Nanobody variants against a Marinicauda RNA-binding S4 domain-containing protein

The target is an RNA-binding S4 domain-containing protein from Marinicauda.

Target sequence: MPQALGIQPGHRRREGVSEAGLDKPSSQRCDLWLFRARFFKSRAAATRFVDAGHVRVDRFGQIQRIERASFAVRPADILIFVIGQTALRLRVEDLADRRGPAREAQALYERLDQTM

Starting nanobody binder, numbered sequentially like the target: QVQLVESGGGVVQPGRSLRLSCAASGSIGILDIMGWYRQAPGKQRELVASIYTRTGDTNYADSVKGRFTISRDNSKNTMYLQMNSLKPEDTAVYYCYAIFLVRDEGGTLILGDYWGQGTQVTVSS

Backbone model:
């Protein structure tokens, strides 16, 4: 019951940090992820696209329409949507903490829509 | 627009088989995903099986793996669900589901979701 004097685990922690210095969320808003993955040039465009019901998610074999831009995507989710003339099926490989350069963005997903 | 018509439901004894069919009609676009959902009384609708037409990838609910097989006939936009070794817990209304790539009035390529009316499958002794 008594803890070590002068030091208490977690008494001062950054918001959103679950342990000392590691800040890795398990999910991320769909609109934010799409923006950081560089499918949209603005967050607002991504938000409108997702809110319009244009994205489906396949999660554990269950396909559903994402109805709100705030829907939390996770690694292993498969996202299905159309950009321009391209129908995309992407596995989420990682979540992003920023909108980085194209090479970093491409590492966030794997394209599954190509077999030809 | 797209119309999905299911057939093949019925009443059967445990251990028997049924084959469901779903025919897609309507001149609107390219079939991208087809699948079967089911809903038992008092339960949420659940995916049973799906197939991605461009890659041939399939998914099955754990409860039906090894017993059910989804397949399609590309020339007819028709999908089949072969249901073997049926169990009472497979009793449900089965719905055909499809996603097509379609063009809206402005020529933009979009996804359209379509559902059949459902067909009853009852497995009882």
């Amino acid at each position: 019951m008594p803890q070590a004097l002068g030091i208490q685990p977690g008494h001062r922690r950054r918001e959103g940090v679950s342990e000392a210095g590691l800040d890795k969320p398990s999910s991320q808003r769909c609109d934010l992820w799409l923006f950081r993955a560089r499918f949209f040039k603005s967050r607002a465009a991504a938000t409108r696209f997702v809110d319009a019901g244009h994205v489906r998610v396949d999660r554990f074999g269950q396909i559903q329409r994402i109805e709100r831009a705030s829907f939390a995507v996770r690694p292993a989710d498969i996202l299905i949507f159309v950009i321009g003339q391209t129908a995309l099926r992407l596995r989420v490989e990682d979540l992003a903490d920023r909108r980085g350069p194209a090479r970093e963005a491409q590492a966030l997903y794997e394209r599954l829509d190509q077999t030809m | 627009q797209v119309q999905l018509v299911e057939s093949g439901g019925g009443v059967v004894q445990p251990g028997r088989s049924l084959r469901l069919s779903c025919a897609a009609s309507g001149s609107i676009g390219i079939l991208d995903i087809m699948g079967w959902y089911r809903q038992a009384p008092g339960k949420q609708r659940e995916l049973v099986a799906s197939i991605y037409t461009r890659t041939g990838d399939t998914n099955y609910a754990d409860s039906v793996k090894g017993r059910f097989t989804i397949s399609r006939d590309n020339s007819k936009n028709t999908m089949y669900l072969q249901m073997n070794s049926l169990k009472p817990e497979d009793t449900a209304v089965y719905y055909c589901y499809a996603i097509f790539l379609v063009r809206d009035e402005g020529g933009t390529l979009i996804l359209g979701d379509y559902w059949g009316q459902g067909t009853q499958v009852t497995v009882s002794s």

All structures and binding outcomes here are computed predictions, not laboratory measurements.

Variant 1 applies T55N, N59D and L109M to the starting design, where binder T55 touches target T115, N59 hydrogen-bonds to target D58, and L109 lies against target V82 and Q85. The set is predicted to be very harmful. No reliable complex emerges, though the new aspartate may repel target D58.

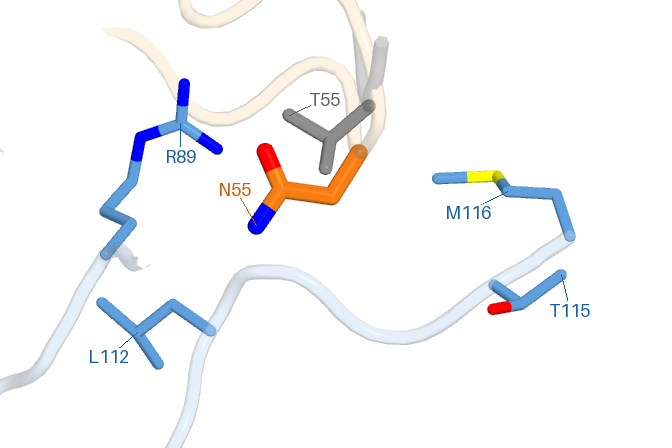
T55N near target R89 and T115, with the old side chain gray, the new one orange and target residues blue. Throughout, dashed lines are the polar contacts of just the one model drawn; some don't hold up in repeat predictions, and the text doesn't count them.

Variant 2 makes I33L, I99M and G112A. Both isoleucines graze the area around target I63, while G112 has no stable partner. The edits are predicted to be harmless but no improvement, so the starting design stays. Binder L33 meets target I63 and M99 meets target I80, gains perhaps offset by binder L111 losing its backbone hydrogen bond to target R56.

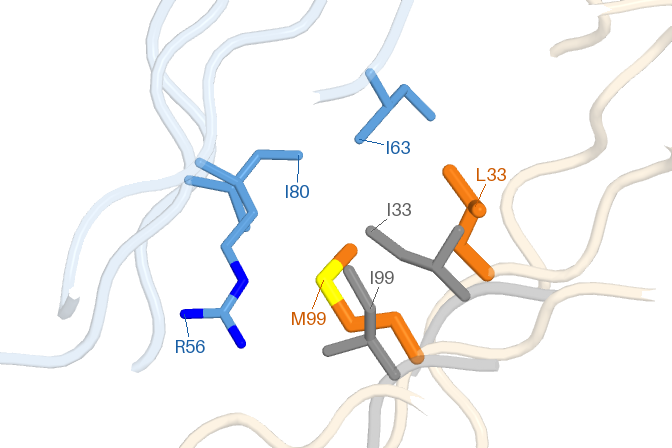
I99M and I33L with target R56, I63 and I80.

Variant 3 combines I99M and G112A with D32Y, replacing an aspartate that skims target I80. This is computed to be favorable and becomes the running best. Binder Y32 rests against target I80 and T115 and hydrogen-bonds to target D113, while M99 contacts target R56 and I80. Tyrosine plausibly suits this partly nonpolar, partly acidic patch better than aspartate, although D32Y is not tested alone.

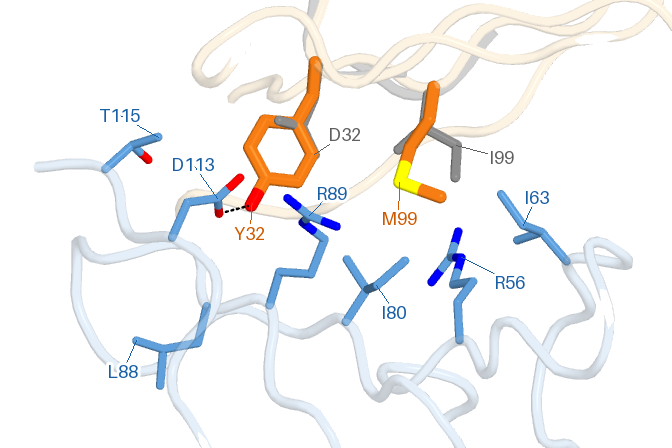
D32Y and I99M with target R56, I80, D113 and T115.

Variant 4 carries Y32P, Y52N and L111I. Besides the new tyrosine, these replace Y52, which contacts target D58 and R89, and L111, which covers target R56 and I80 through V82. The prediction is strongly unfavorable. Binder I111 keeps the leucine's contacts, but P32 and N52 reach only target R89, the latter faintly, so losing the aromatic rings is the likelier cause.

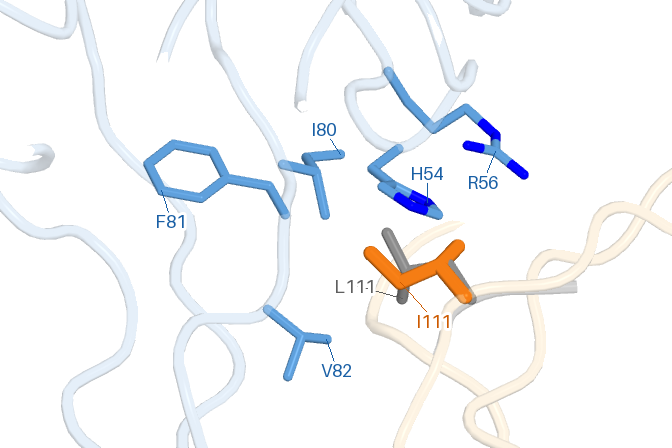
L111I with target R56, I80, F81 and V82.

Variant 5 introduces I30T, at a position with no lasting contact, and L101I, where leucine touches target A87 and T115. Predicted to be helpful, both edits join the running best. Binder I101 retains only target A87, while Y52 gains target I80 and L47 gains target Q62. The edited residues' contacts do not explain the improvement, which may reflect a small repositioning.

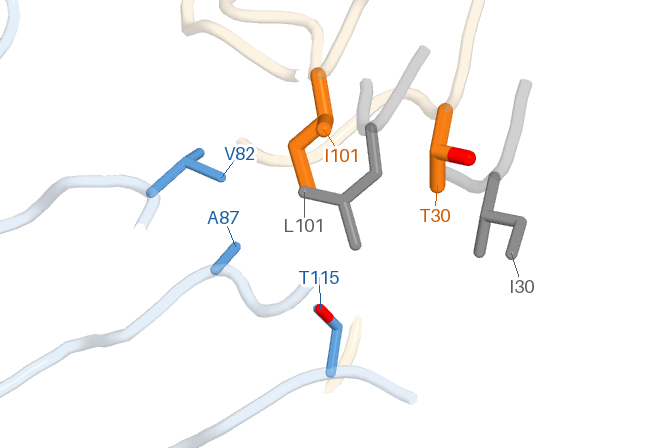
L101I and I30T with target V82, A87 and T115.

Variant 6 makes N59I, M99Q and R103Y. Binder N59 and R103 hydrogen-bond to target D58 and Q85, respectively, and M99 leans on target R56. Together the edits are predicted to be severely damaging. All three replacements merely brush the target, and the missing hydrogen bonds probably contribute, as may a lost salt bridge between binder R54 and target D113.

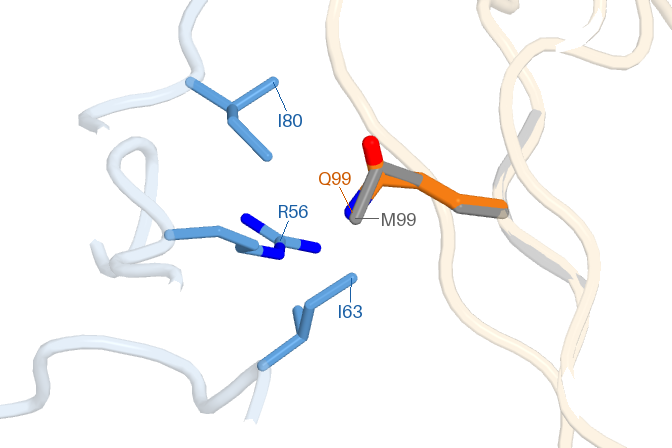
M99Q with target R56, I63 and I80.

Variant 7 brings I28G, I33L and T53I. Of the old residues, only I33 has a consistent partner, target I63. The combination is predicted to be advantageous and is carried forward. Binder L33 keeps that partner, L47 also reaches it, and I110 gains target H54, although binder Y32 and Y52 lose hydrogen bonds. The contacts single out no responsible edit.

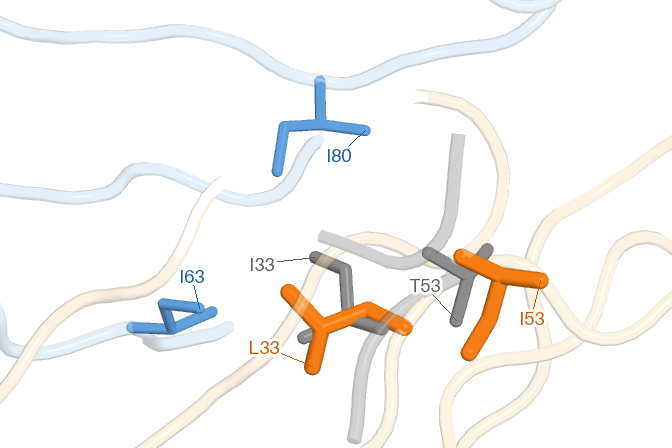
I33L and T53I with target I63 and I80.

Variant 8 contains Y32W, L111F and D113N. Binder Y32 touches target I80, L111 touches target R56, I80 and V82, and the binder's own D113 forms a salt bridge with target R56. The result is computed to be highly unfavorable. Both larger side chains reach more of the target, but the salt bridge and position 111's backbone hydrogen bond disappear, suggesting that extra bulk cannot replace these links to target R56.

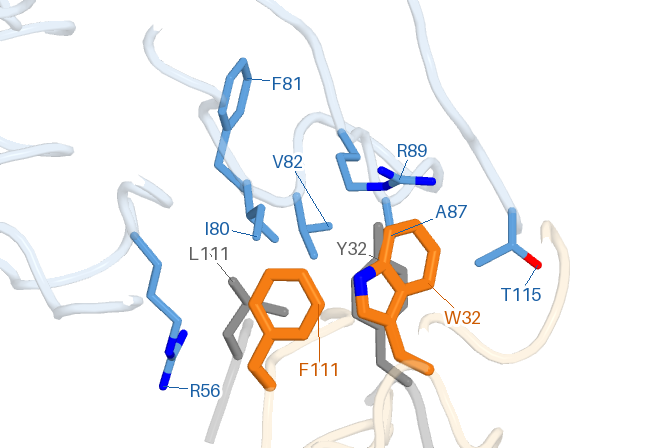
Y32W and L111F with target R56, I80, V82 and R89.

Variant 9 pairs Y52R with R54S. The tyrosine lies on target I80 and R89, and the arginine forms a salt bridge with target D113. Substantial harm is predicted. Binder R52 takes over the bridge but gives up the tyrosine's contacts, S54 holds nothing, and T55 loses target R89. Moving the charge apparently leaves this loop less well anchored.

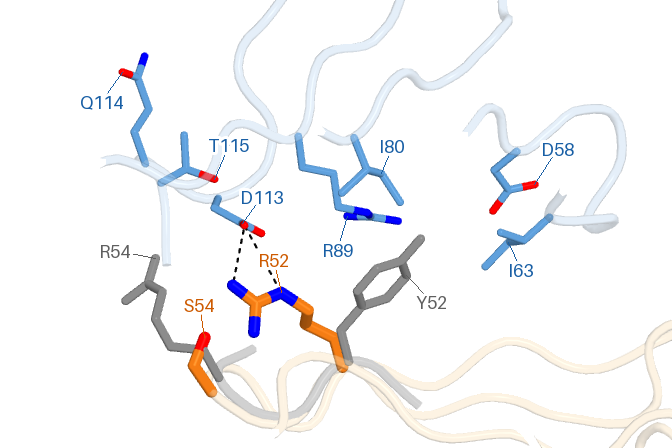
Y52R and R54S with target I80, R89 and D113.

Variant 10 makes Y52G, I101D and L111I, where Y52 and L111 share target I80 and I101 touches target A87. It is predicted to be very damaging. The binder cannot be placed reliably, but removing a ring and putting a charge beside a nonpolar patch are plausible costs.

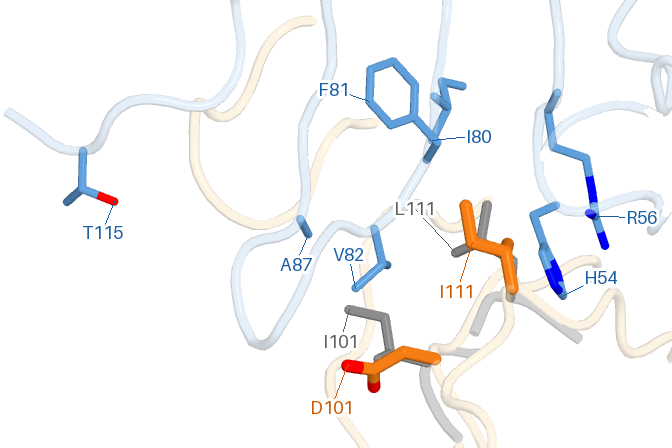
L111I and I101D with target R56, I80, V82 and A87.

Variant 11 combines T55D, R103Q and L111Q. Binder T55 and R103 hydrogen-bond to target R89 and Q85, respectively, and L111 covers target R56, I80 and V82. These edits are computed to be strongly unfavorable. Binder D55 forms a salt bridge with target R89, and Q111 hydrogen-bonds to target R56 and nearby backbone, but Q103 loses its partner. The new polar links probably fail to repay that loss and the leucine's nonpolar contact.

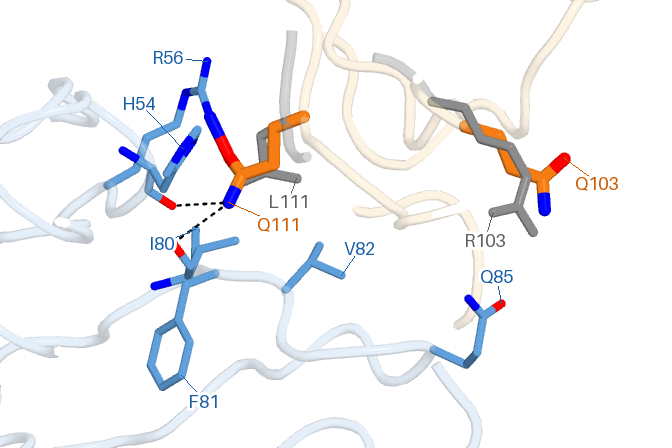
L111Q and R103Q with target H54, R56, I80 and Q85.

Variant 12 carries Y52M, N59S and L109S. Beforehand, Y52 contacts target I80 and R89, N59 grazes target D58, and L109 meets target V82 and Q85. The trio is predicted to be markedly harmful. Binder M52 keeps only target R89, S59 disengages, and S109 hydrogen-bonds to target Q85. Reduced cover of target I80 and V82 may be responsible.

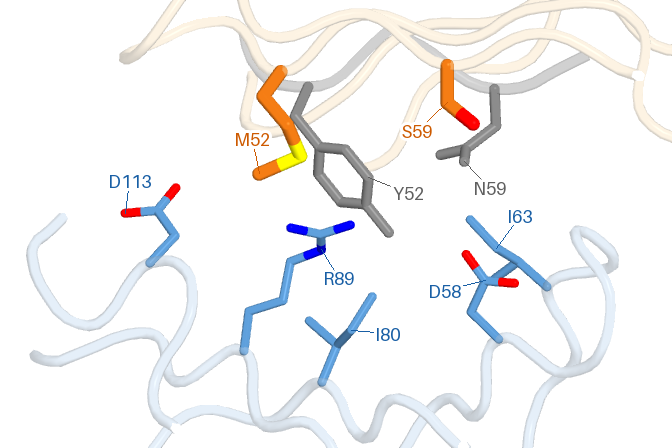
Y52M and N59S with target D58, I80 and R89.

Variant 13 makes Y32F and L111I, replacing two residues that touch target I80. The pair is predicted to be tolerated, without gain, and is not kept. Binder F32 adds target A87, R89 and T115, while I111 loses target V82 and the backbone bond to target R56. These effects may roughly cancel.

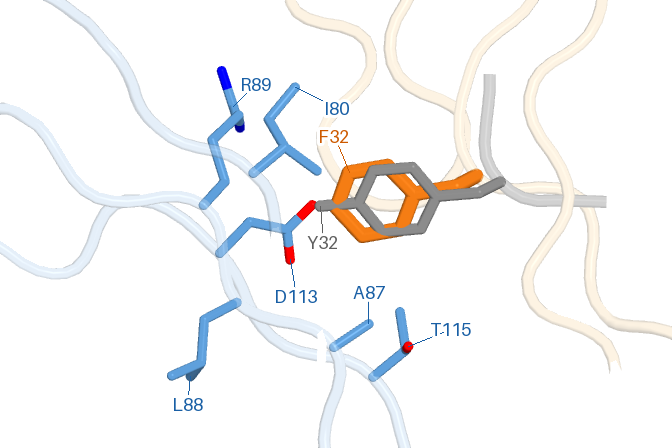
Y32F with target I80, A87, R89 and T115.

Variant 14 introduces Y32W and R54K, where the tyrosine contacts target I80 and the arginine target D113 and T115. It is computed to be unfavorable. Binder W32 spreads more widely, and K54 hydrogen-bonds to the backbone of target Q114 but forms no salt bridge with target D113. That loss may matter, though tryptophan could also be at fault.

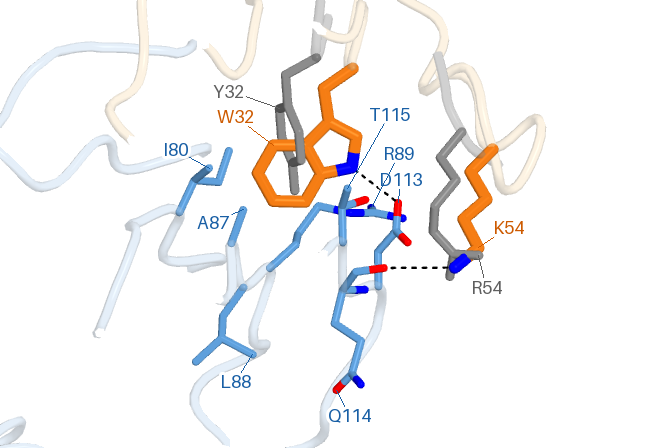
Y32W and R54K with target I80, D113 and Q114.

Variant 15 applies L33F and L111Y to leucines resting, respectively, on target I63 and on target R56, I80 and V82. Severe damage is predicted. Binder F33 keeps its partner, while Y111 hydrogen-bonds to the backbone of target L88 and leaves target R56. Binder Y37 also loses its bond to the backbone of target I63, so the larger rings may shift the binder.

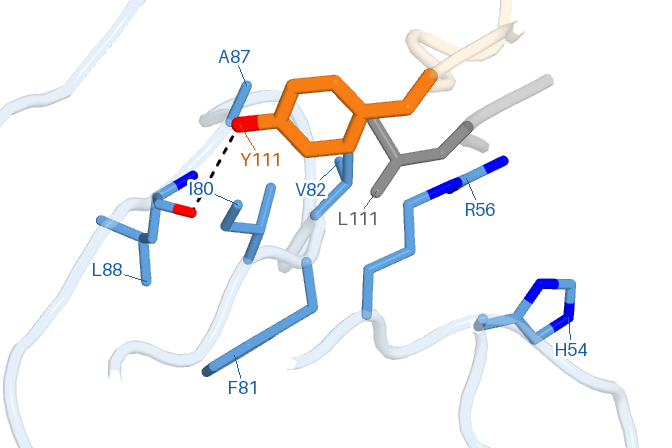
L111Y with target R56, I80, V82 and L88.

The overall best is variant 7, which carries I28G, I30T, D32Y, I33L, T53I, I99M, L101I and G112A and is computed to be far more favorable than the start.

Final sequence: QVQLVESGGGVVQPGRSLRLSCAASGSGGTLYLMGWYRQAPGKQRELVASIYIRTGDTNYADSVKGRFTISRDNSKNTMYLQMNSLKPEDTAVYYCYAMFIVRDEGGTLILADYWGQGTQVTVSS

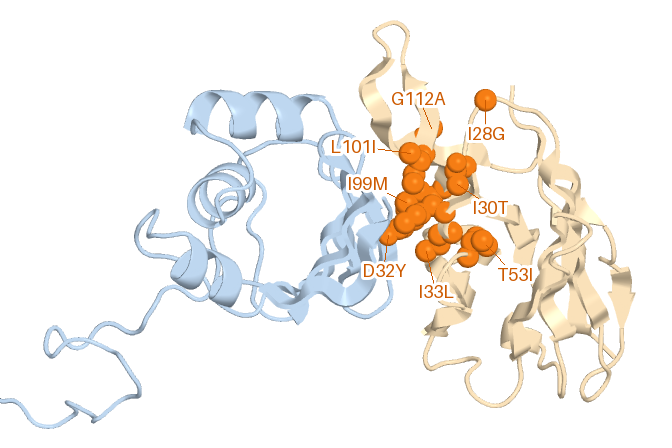
The final complex, with the target pale blue, the binder pale orange and side chains that differ from the start as orange spheres.

The predictions favor nonpolar cover of the target's exposed strands. On the binder, this means tyrosine or phenylalanine at 32, tyrosine at 52 and methionine at 99 around target I80, with medium aliphatic side chains at 33 for target I63, at 101 for target A87, and at 109 and 111 for target V82.

They also favor retaining the polar links: salt bridges from binder R54, D57 and D113 to target D113, R89 and R56, respectively, and hydrogen bonds from binder Y37, T55 and R103 and the backbones of L47 and L111. Judging from combined edits, they disfavor replacing binder Y52, N59 or R103, proline or tryptophan at 32, aromatic rings at 111, and polar side chains at 101, 109 or 111.